# Substitutions in a minibinder against an Azospirillum BPSL0067 family protein

The starting design was a 73-residue minibinder modelled against a BPSL0067 family protein from Azospirillum sp. Sh1, with its first two helices forming most of the interface. All structures and outcomes here are computer predictions, and none has been checked by experiment.

Target sequence: MYIASDPESYVKAGKAVGSGQCVALVQKATGAPPTSQWIKGPDVWGNATIPVGTAIATFINGKYPSMSSGNHAAIYMGQDKDGIHVIDQWLGHKPSKRTISIKSKSSNIVNHPENYSVVLSDKMHGPKK

Starting design: QRLISSGISARTIRRWARQLIKYGGKPTPRIRRNAREFLRYLSSSQLREFIRIARKRGSAVFARIAEEVLAAQ

Computed backbone of the complex, before any changes:
């Protein structure tokens, strides 16, 4: 899993990160690899033990698609009865705090907390014990 | 081989240990199971840092869970 040490600094800086796409913020803040290497990890919704700062995203068939819509990535900031709290960005929308609400009636999967999972990858970087 | 997170700072480990202390000395079986699942993604050195912080902050339950994860690696 990929975890930002200081996710709130991006909100304070008040400017788009990299391309301004949602994945650009996540990769910069957490050190997550290119999205083609992402693998769907554990579900986020209902699991408050996930570390604050964790890279989370929507997945289709266990992968992050290279499509222009219907996918999203964010920095996990906690959850409660209202939904998942994140820091995210997208084109035209600088890094900011946002709630992905449990009450959403949107047809877009990215607007529903239950569709978010921890970002993992198949890349190995640590030494064996 | 396990998937291993890299670049996790000591500050991040401290913040996570404090986040878990919120569940006190009697976390539910579900909270324990979920914490163990995420601790399995840490390296041995990251687990040792987590254990040190959890003990310093009085979270014996999460320190023990992390010790069990470390021993299984």
């Amino acid at each position: 899993m990929y975890i930002a040490s200081d996710p709130e600094s991006y909100v304070k800086a008040g400017k788009a990160v990299g391309s301004g796409q949602c994945v650009a913020l996540v990769q910069k803040a957490t050190g997550a690899p290119p999205t083609s290497q992402w693998i769907k990890g554990p579900d986020v919704w209902g699991n408050a033990t996930i570390p604050v700062g964790t890279a989370i995203a929507t997945f289709i068939n266990g992968k992050y698609p290279s499509m222009s819509s219907g996918n999203h990535a964010a920095i996990y900031m906690g959850q409660d009865k209202d939904g998942i709290h994140v820091i995210d960005q997208w084109l035209g929308h600088k890094p900011s705090k946002r709630t992905i609400s449990i009450k959403s009636k949107s047809s877009n999967i990215v607007n529903h907390p239950e569709n978010y999972s921890v970002v993992l990858s198949d890349k190995m970087h640590g030494p064996k014990k | 081989q396990r998937l291993i997170s890299s670049g996790i700072s000591a500050r991040t480990i401290r913040r996570w240990a404090r986040q878990l202390i919120k569940y006190g000395g009697k976390p539910t079986p579900r909270i324990r199971r979920n914490a163990r699942e995420f601790l399995r993604y840490l390296s041995s050195s990251q687990l040792r840092e987590f254990i040190r912080i959890a003990r310093k902050r009085g979270s014996a339950v999460f320190a023990r869970i992390a010790e069990e994860v470390l021993a299984a690696q």

The binder's Ile8 and Thr12 lay against target Ile3, and its Arg11 formed a salt bridge with target Asp6. Further along helix 1, Arg15, Trp16 and Gln19 hydrogen-bonded to the target's backbone: Arg15 at Ala4, Ser5 and Val52, Trp16 at Thr49, and Gln19 at Ala48, Ile50 and Val52. From helix 2, Phe38 rested on a largely nonpolar target patch of Met1, Pro42, Asn47, Thr49, Ile50 and Val118. Binder Leu20, Ile31 and Asn34 also surrounded target Thr49.

Every substitution below was in the binder, and each design was made from and compared with the best so far, the current lead.

## Design 1

The substitutions p.Leu3His, p.Gly24Ala and p.Gln73Arg gave higher predicted affinity. Binder positions 3, in the N-terminal loop, and 24, in helix 1, had no stable target contact before or after. The terminal Arg73 newly reached target Lys128 and Lys129, while binder Trp16 lost target Met1. These contacts offered little explanation, though alanine may have steadied the helix better than glycine. All three were kept in the current lead.

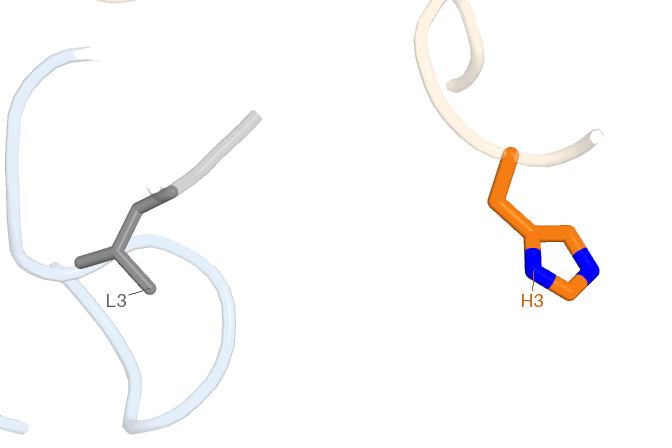
The p.Leu3His site, old binder overlaid on the new pose, with no target residue near enough to draw; close-ups show old side chains gray, new ones orange and target residues blue. In every panel, a dashed line is a polar contact in that particular model; the text follows the consensus of the predictions, so the two can differ.

## Design 2

With p.Thr12Tyr, p.Leu20Tyr and p.Arg73Asp, predicted affinity was much lower. The binder could no longer be placed reliably. In helix 1, Thr12 had rested on target Ile3 and Leu20 on target Thr49, and either spot may have been too tight for a tyrosine ring. The charge reversal at the binder's tail was not tested separately.

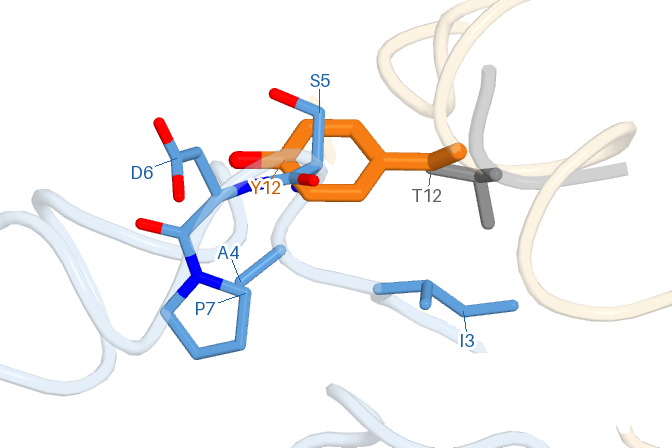
The p.Thr12Tyr site, overlaid on the earlier pose, with target residues Ile3 to Pro7.

## Design 3

Predicted affinity was higher after p.His3Phe and p.Ser6Arg, both in the N-terminal loop. Where histidine had found no lasting partner, Phe3 settled against target Ile39, Leu120 and Met124, a hydrophobic cluster that plausibly suited its nonpolar ring. Arg6 only grazed target His125, where serine had made no stable contact. Binder Trp16 regained target Met1, and Arg73 lost target Lys129. The pair was carried forward in the current lead.

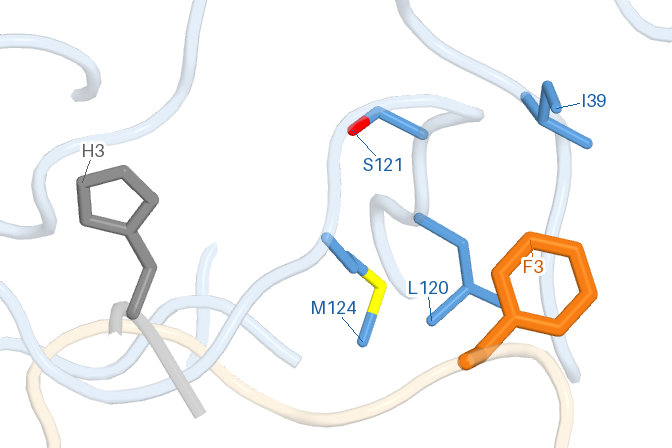
The p.His3Phe site, old binder overlaid on the new pose, with target Ile39, Leu120, Ser121 and Met124.

## Design 4

Combining p.Ile4Phe, p.Ser5Asp and p.Arg15Met led to much lower predicted affinity. Methionine cannot replace arginine's hydrogen-bond donors, and the bonds from position 15 to the backbone of target Ala4, Ser5 and Val52 vanished. Asp5 lost serine's bond to the target Met1 backbone, Phe4 lost isoleucine's faint contact with target Met124, and binder Phe3 left target Leu120. A new bond from binder Arg11 to the target Ser5 backbone apparently did not compensate.

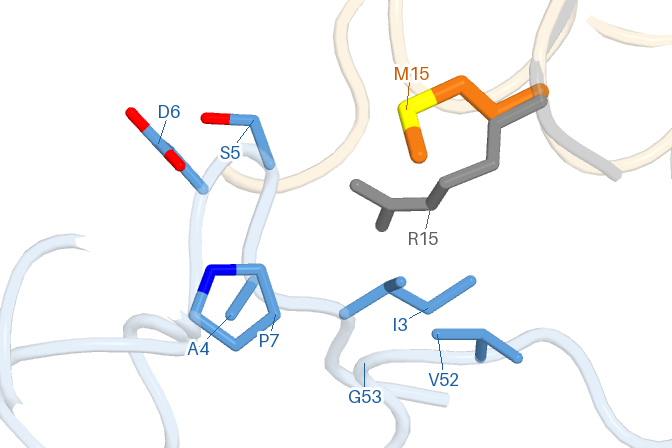
The p.Arg15Met site with target Ala4, Ser5, Asp6 and Val52.

## Design 5

Three helix 2 substitutions, p.Arg30His, p.Ala35Ser and p.Phe38Tyr, left predicted affinity much lower. The binder adopted a different pose. Tyr38 kept target Met1 and Ile50 but exchanged Pro42, Asn47 and Val118 for Thr49 and Pro51, perhaps because its hydroxyl fitted the original patch poorly. Ser35 added hydrogen bonds to target Ala48 and Thr49, so extra bonds alone were no guarantee of improvement. His30, like the arginine, only skimmed the target near Gly46.

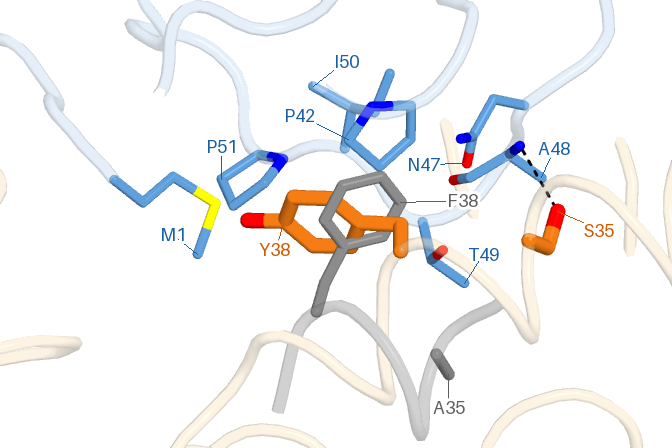
The p.Phe38Tyr and p.Ala35Ser sites with target Met1, Pro42 and Asn47 to Pro51.

## Design 6

For p.Trp16Arg with p.Phe38Lys, predicted affinity was far lower, and no dependable pose emerged. Trp16 had covered target Met1 and Pro51 while bonding to the Thr49 backbone, and Phe38 had occupied the patch around target Ile50 and Val118. Putting charged side chains on these mostly nonpolar surfaces probably cost packing and made burial unfavorable.

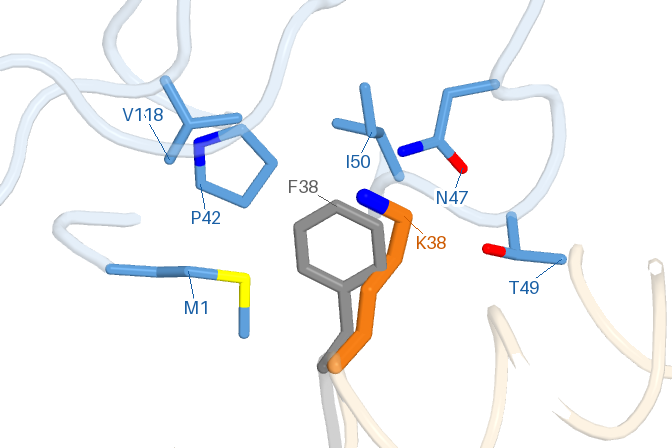
The p.Phe38Lys site, overlaid on the earlier pose, with target Met1, Pro42, Ile50 and Val118.

## Design 7

The pair p.Arg6Ser and p.Ile31Leu lowered predicted affinity. Loop position 6 traded a marginal contact with target His125 for one with Met124, and Leu31 in helix 2 sat on target Thr49 as isoleucine had. The contacts did not explain the drop; either the lost charge or the altered branching could have mattered.

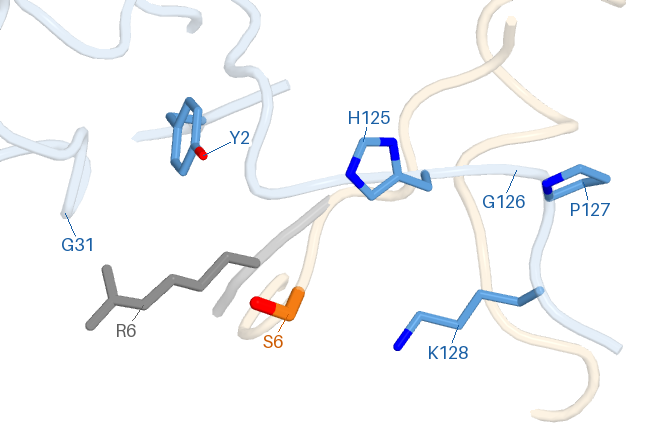
The p.Arg6Ser site with target Tyr2, Gly31 and His125 to Lys128.

## Design 8

After p.Trp16Met, p.Gln19Trp and p.Asn34Tyr, predicted affinity was much lower. No trustworthy pose was found. All three original side chains had hydrogen-bonded to one target loop: Trp16 to the Thr49 backbone, Gln19 to the Ile50 and Val52 backbone, and Asn34 to Asn47. Methionine lacks tryptophan's donor, and the two new rings were probably too bulky to reproduce the bonds of the compact amides.

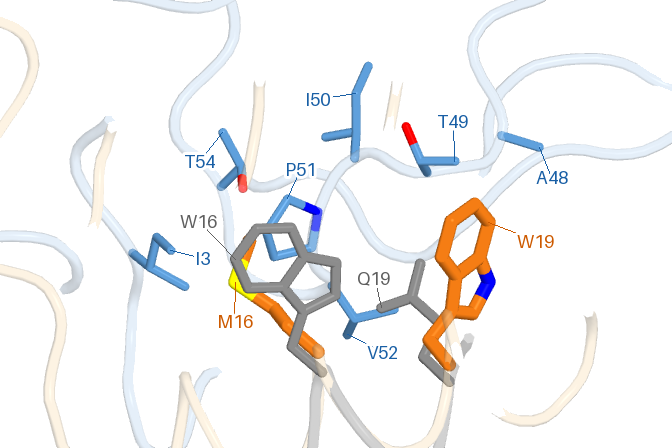
The p.Gln19Trp and p.Trp16Met sites, overlaid on the earlier pose, with target Ala48 to Val52.

## Design 9

Together, p.Thr12Ser and p.Glu37Ile yielded higher predicted affinity. Ser12 in helix 1 stayed against target Ile3, and binder Arg11 gained a hydrogen bond to the target Ser5 backbone. Ile37 in helix 2 touched target Pro42 more lightly than glutamate had. The smaller serine may have let helix 1 settle, or removing a charge beside the proline may have helped, but the two effects were not separated. This became the current lead.

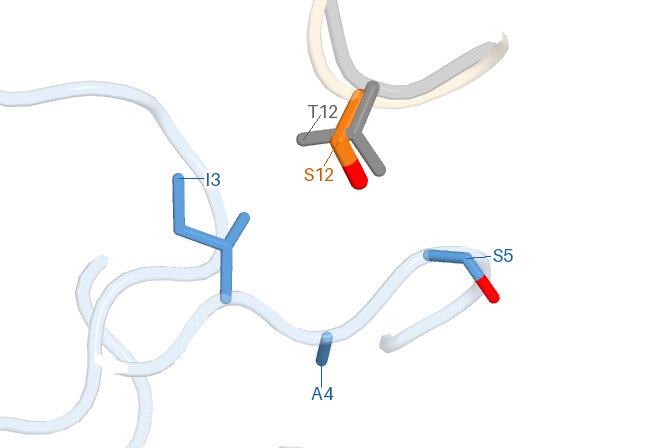
The p.Thr12Ser site with target Ile3, Ala4 and Ser5.

## Design 10

Predicted affinity was essentially unchanged by p.Arg2His and p.Arg6Lys. Loop position 2 bonded to target Gly126 backbone to backbone, which histidine did as arginine had. Lys6 kept a positive charge but lost fleeting contacts with target Lys123 and His125, while binder Ile4 picked up target Gly126. Neither substitution was retained.

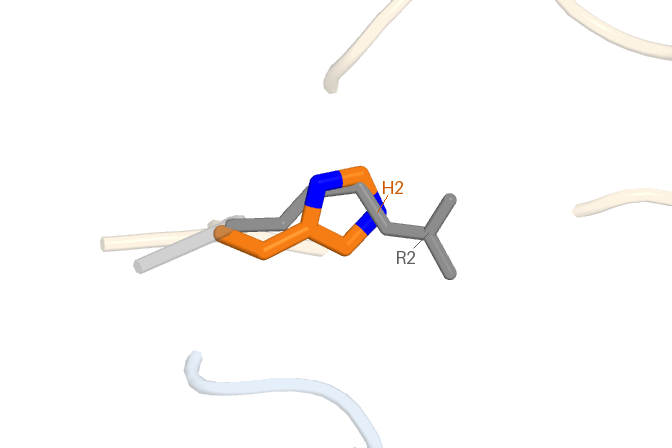
The p.Arg2His site, with no target residue near enough to draw.

## Design 11

Introducing p.Arg6Tyr and p.Phe38Val made predicted affinity much lower. The model gave no reliable placement. Arg6 had been peripheral, whereas Phe38 had spanned the target patch from Met1 to Val118. The likelier cause was therefore valine, which is hydrophobic but may have been too short to fill that space.

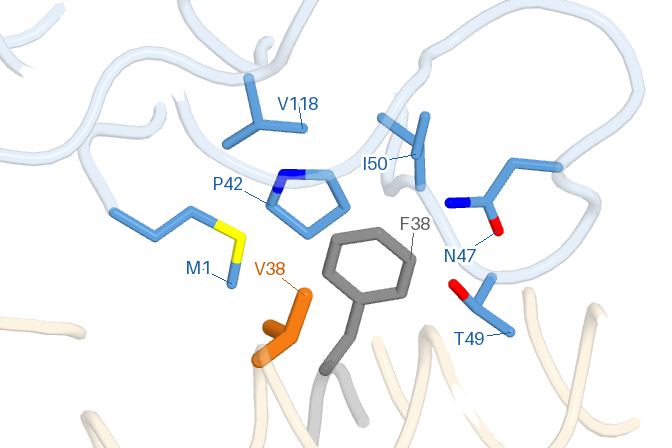
The p.Phe38Val site with target Met1, Pro42, Asn47, Thr49, Ile50 and Val118.

## Design 12

The substitutions p.Ile4Val and p.Leu20Tyr resulted in far lower predicted affinity, with no convincing pose. Ile4 had bonded to target Met124 through its backbone, which valine should also have allowed. Suspicion fell more on Tyr20, which was shared with design 2 and may have crowded target Thr49 where leucine had fitted.

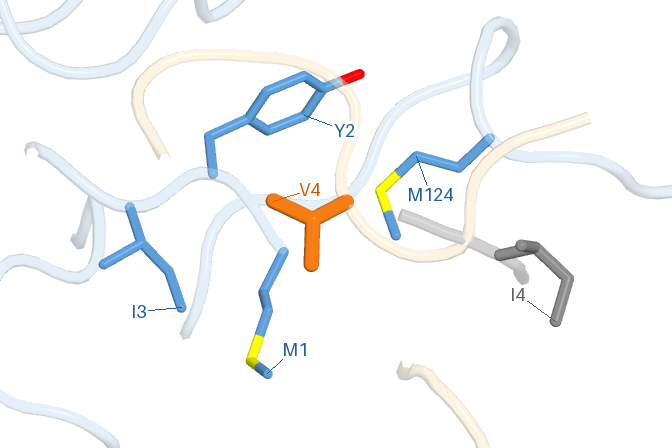
The p.Ile4Val site, overlaid on the earlier pose, with target Met1, Tyr2, Ile3 and Met124.

## Design 13

With p.Ser5Thr and p.Ile8Gln in the N-terminal loop, predicted affinity was much lower and the pose became uncertain. Ser5 had bonded to the target Met1 backbone, and Ile8 had lain on target Ile3. Threonine kept a hydroxyl but added a possibly obstructive methyl group, while polar glutamine was probably a poor partner for the target's isoleucine.

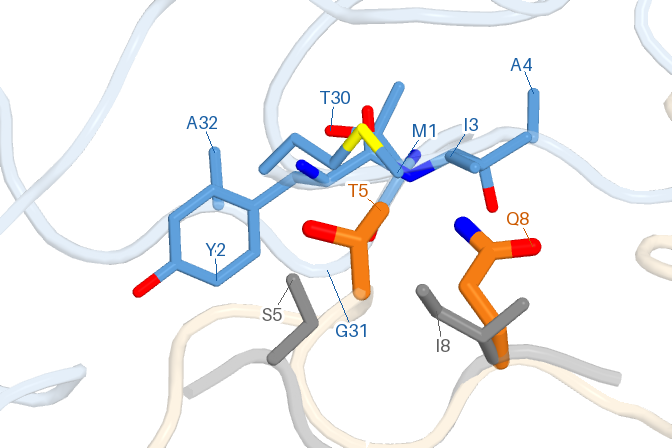
The p.Ile8Gln and p.Ser5Thr sites, overlaid on the earlier pose, with target Met1 to Ala4.

## Design 14

Two helix 1 substitutions, p.Arg15Ile and p.Leu20Met, gave much lower predicted affinity. The complex could not be modelled with confidence. Isoleucine had no side-chain donors to replace the bonds from Arg15 to target Ala4, Ser5 and Val52, echoing design 4. Swapping leucine for methionine against target Thr49 was chemically milder, but was not cleared of a role.

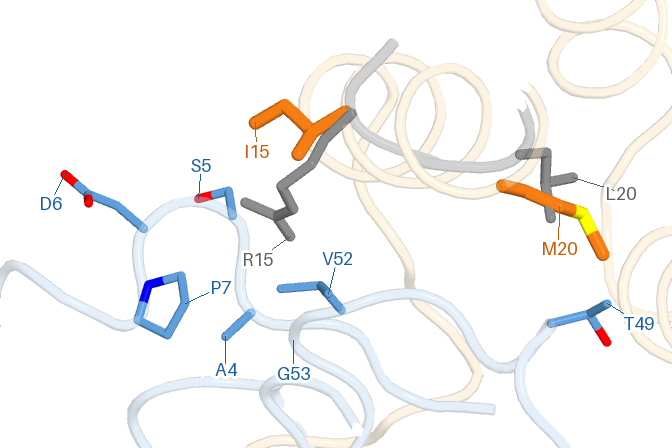
The p.Arg15Ile and p.Leu20Met sites, overlaid on the earlier pose, with target Ala4, Ser5, Thr49 and Val52.

## Design 15

Predicted affinity was far lower with p.Ser12Ala and p.Tyr23Trp, and no reliable pose remained. In helix 1, Ser12 had rested on target Ile3 and Tyr23 had just brushed target Ala48. Such modest contacts left the result unexplained, although the hydroxyl shared by serine and threonine at position 12, or the bulk of tryptophan, might have mattered.

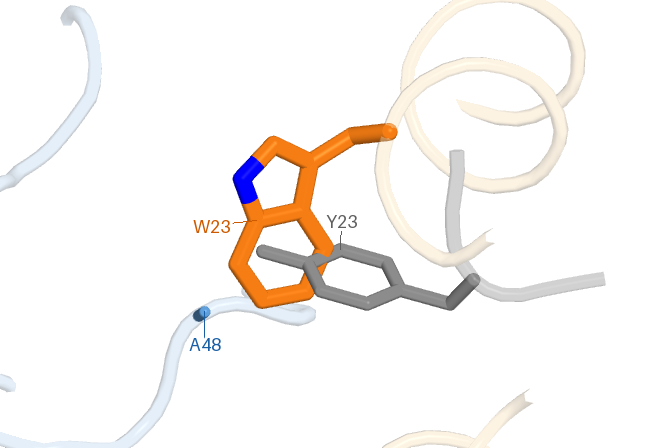
The p.Tyr23Trp site, overlaid on the earlier pose, with target Ala48.

## Design 16

The set p.Gln1Glu, p.Ser5Ala and p.Gln19Glu produced much lower predicted affinity. No pose was credible. Each substitution removed a side-chain hydrogen-bond donor from a bonded position: Gln1 had engaged target His125, Ser5 the target Met1 backbone, and Gln19 the target Ile50 and Val52 backbone. Glutamate matches glutamine in shape, but its carboxylate would be expected to repel backbone carbonyls.

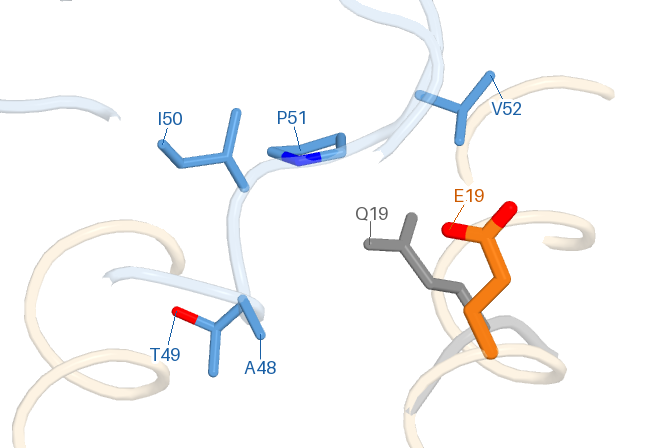
The p.Gln19Glu site with target Ala48 to Val52.

## Design 17

For p.Ser5Leu with p.Ile37Phe, predicted affinity was much lower. Leu5 lost the bond to the target Met1 backbone, and binder Gln1, Arg2 and Phe3 lost contacts with target His125, Gly126 and Ile39, respectively. This suggested that Ser5 had helped to seat the whole loop. Phe37 packed more fully on target Pro42, binder Arg15 gained a salt bridge to target Glu8, and binder Tyr41 reached target Met124, evidently without offsetting the losses.

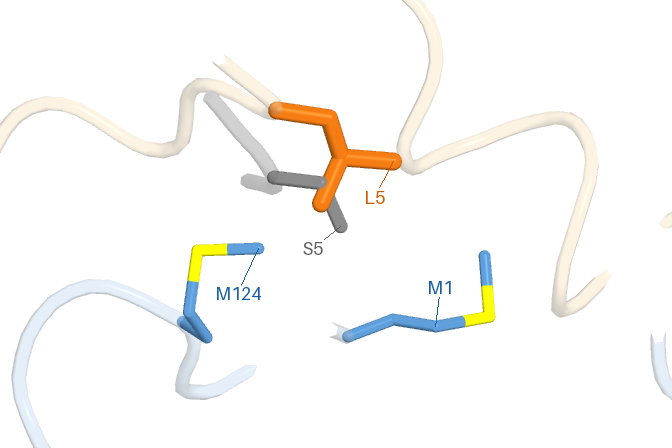
The p.Ser5Leu site with target Met1 and Met124.

## Design 18

After p.Gln1Asn and p.Arg2Gln, predicted affinity stayed about level. The shorter Asn1 lost target His125, and Gln2 exchanged the backbone bond to target Gly126 for glancing contacts with Met124 and His125. Binder Asn34 also stopped packing against target Asn47. Contacts at the binder's very tip thus seemed dispensable, and the current lead stood.

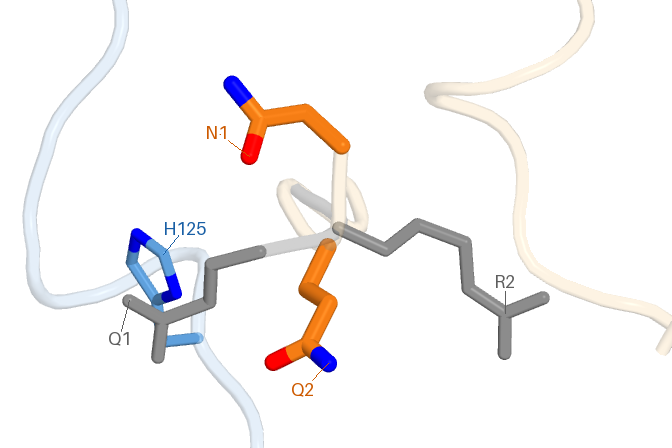
The p.Arg2Gln and p.Gln1Asn sites with target His125.

## Design 19

The combination p.Gln1Arg, p.Ile31Val and p.Phe38Leu left predicted affinity roughly the same. Arg1 and Val31 kept only light contact with target His125 and Thr49, respectively. Leu38 lay on target Thr49 and Ile50, covering less than phenylalanine had, so a sizeable aliphatic side chain appeared adequate here. Binder Asn34 and Ala35 lost hydrogen bonds to target Asn47 and Thr49, while binder Arg11 gained packing on target Ser5. The substitutions were not kept.

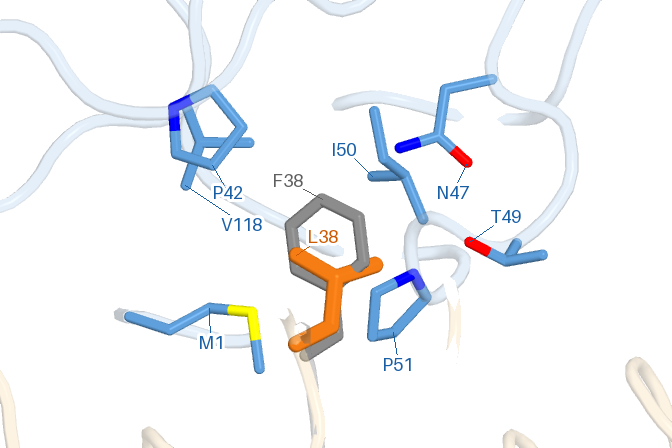
The p.Phe38Leu site with target Met1, Pro42, Thr49, Ile50 and Val118.

## The best design and what the target favored

Design 9 was the best overall, with a confidently modelled interface and much higher predicted affinity than the starting design. It carried p.Leu3Phe, p.Ser6Arg, p.Thr12Ser, p.Gly24Ala, p.Glu37Ile and p.Gln73Arg.

Final sequence: QRFISRGISARSIRRWARQLIKYAGKPTPRIRRNARIFLRYLSSSQLREFIRIARKRGSAVFARIAEEVLAAR

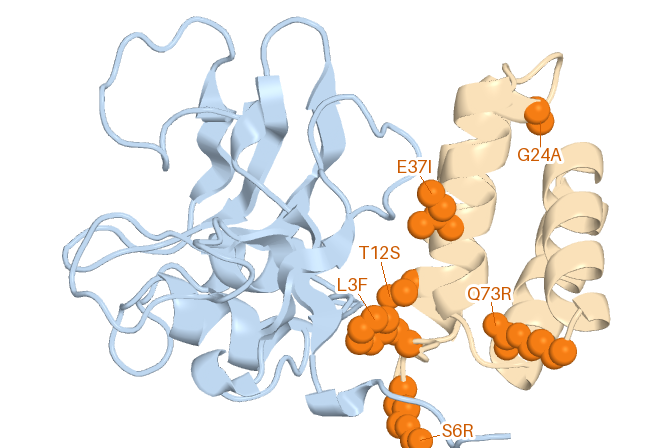
The final complex, with the target pale blue, the binder pale orange and side chains that differ from the start as orange spheres.

Because substitutions were always made in groups, preferences at single positions remained inferences. The predictions favored a binder that offered hydrogen-bond donors to the target's exposed backbone: Ser5 for target Met1, Arg15 for target Ala4, Ser5 and Val52, Trp16 for target Thr49, and Gln19 for target Ile50 and Val52. Binder Arg11 and Asn34 complemented these at target Asp6 and Asn47.

They also favored well-fitted hydrophobic side chains: Phe3 against target Ile39, Leu120 and Met124, Ile8 against target Ile3, Leu20 against target Thr49, and phenylalanine or leucine at position 38 beside target Ile50. A small hydroxyl-bearing residue suited binder position 12, while positions 1 and 2 tolerated some variety.

The changes to avoid, according to the predictions, were replacing the binder's donors at positions 5, 15, 16 or 19, even with close relatives; placing tyrosine at 12 or 20; and putting a short, charged or hydroxyl-tipped side chain at 38.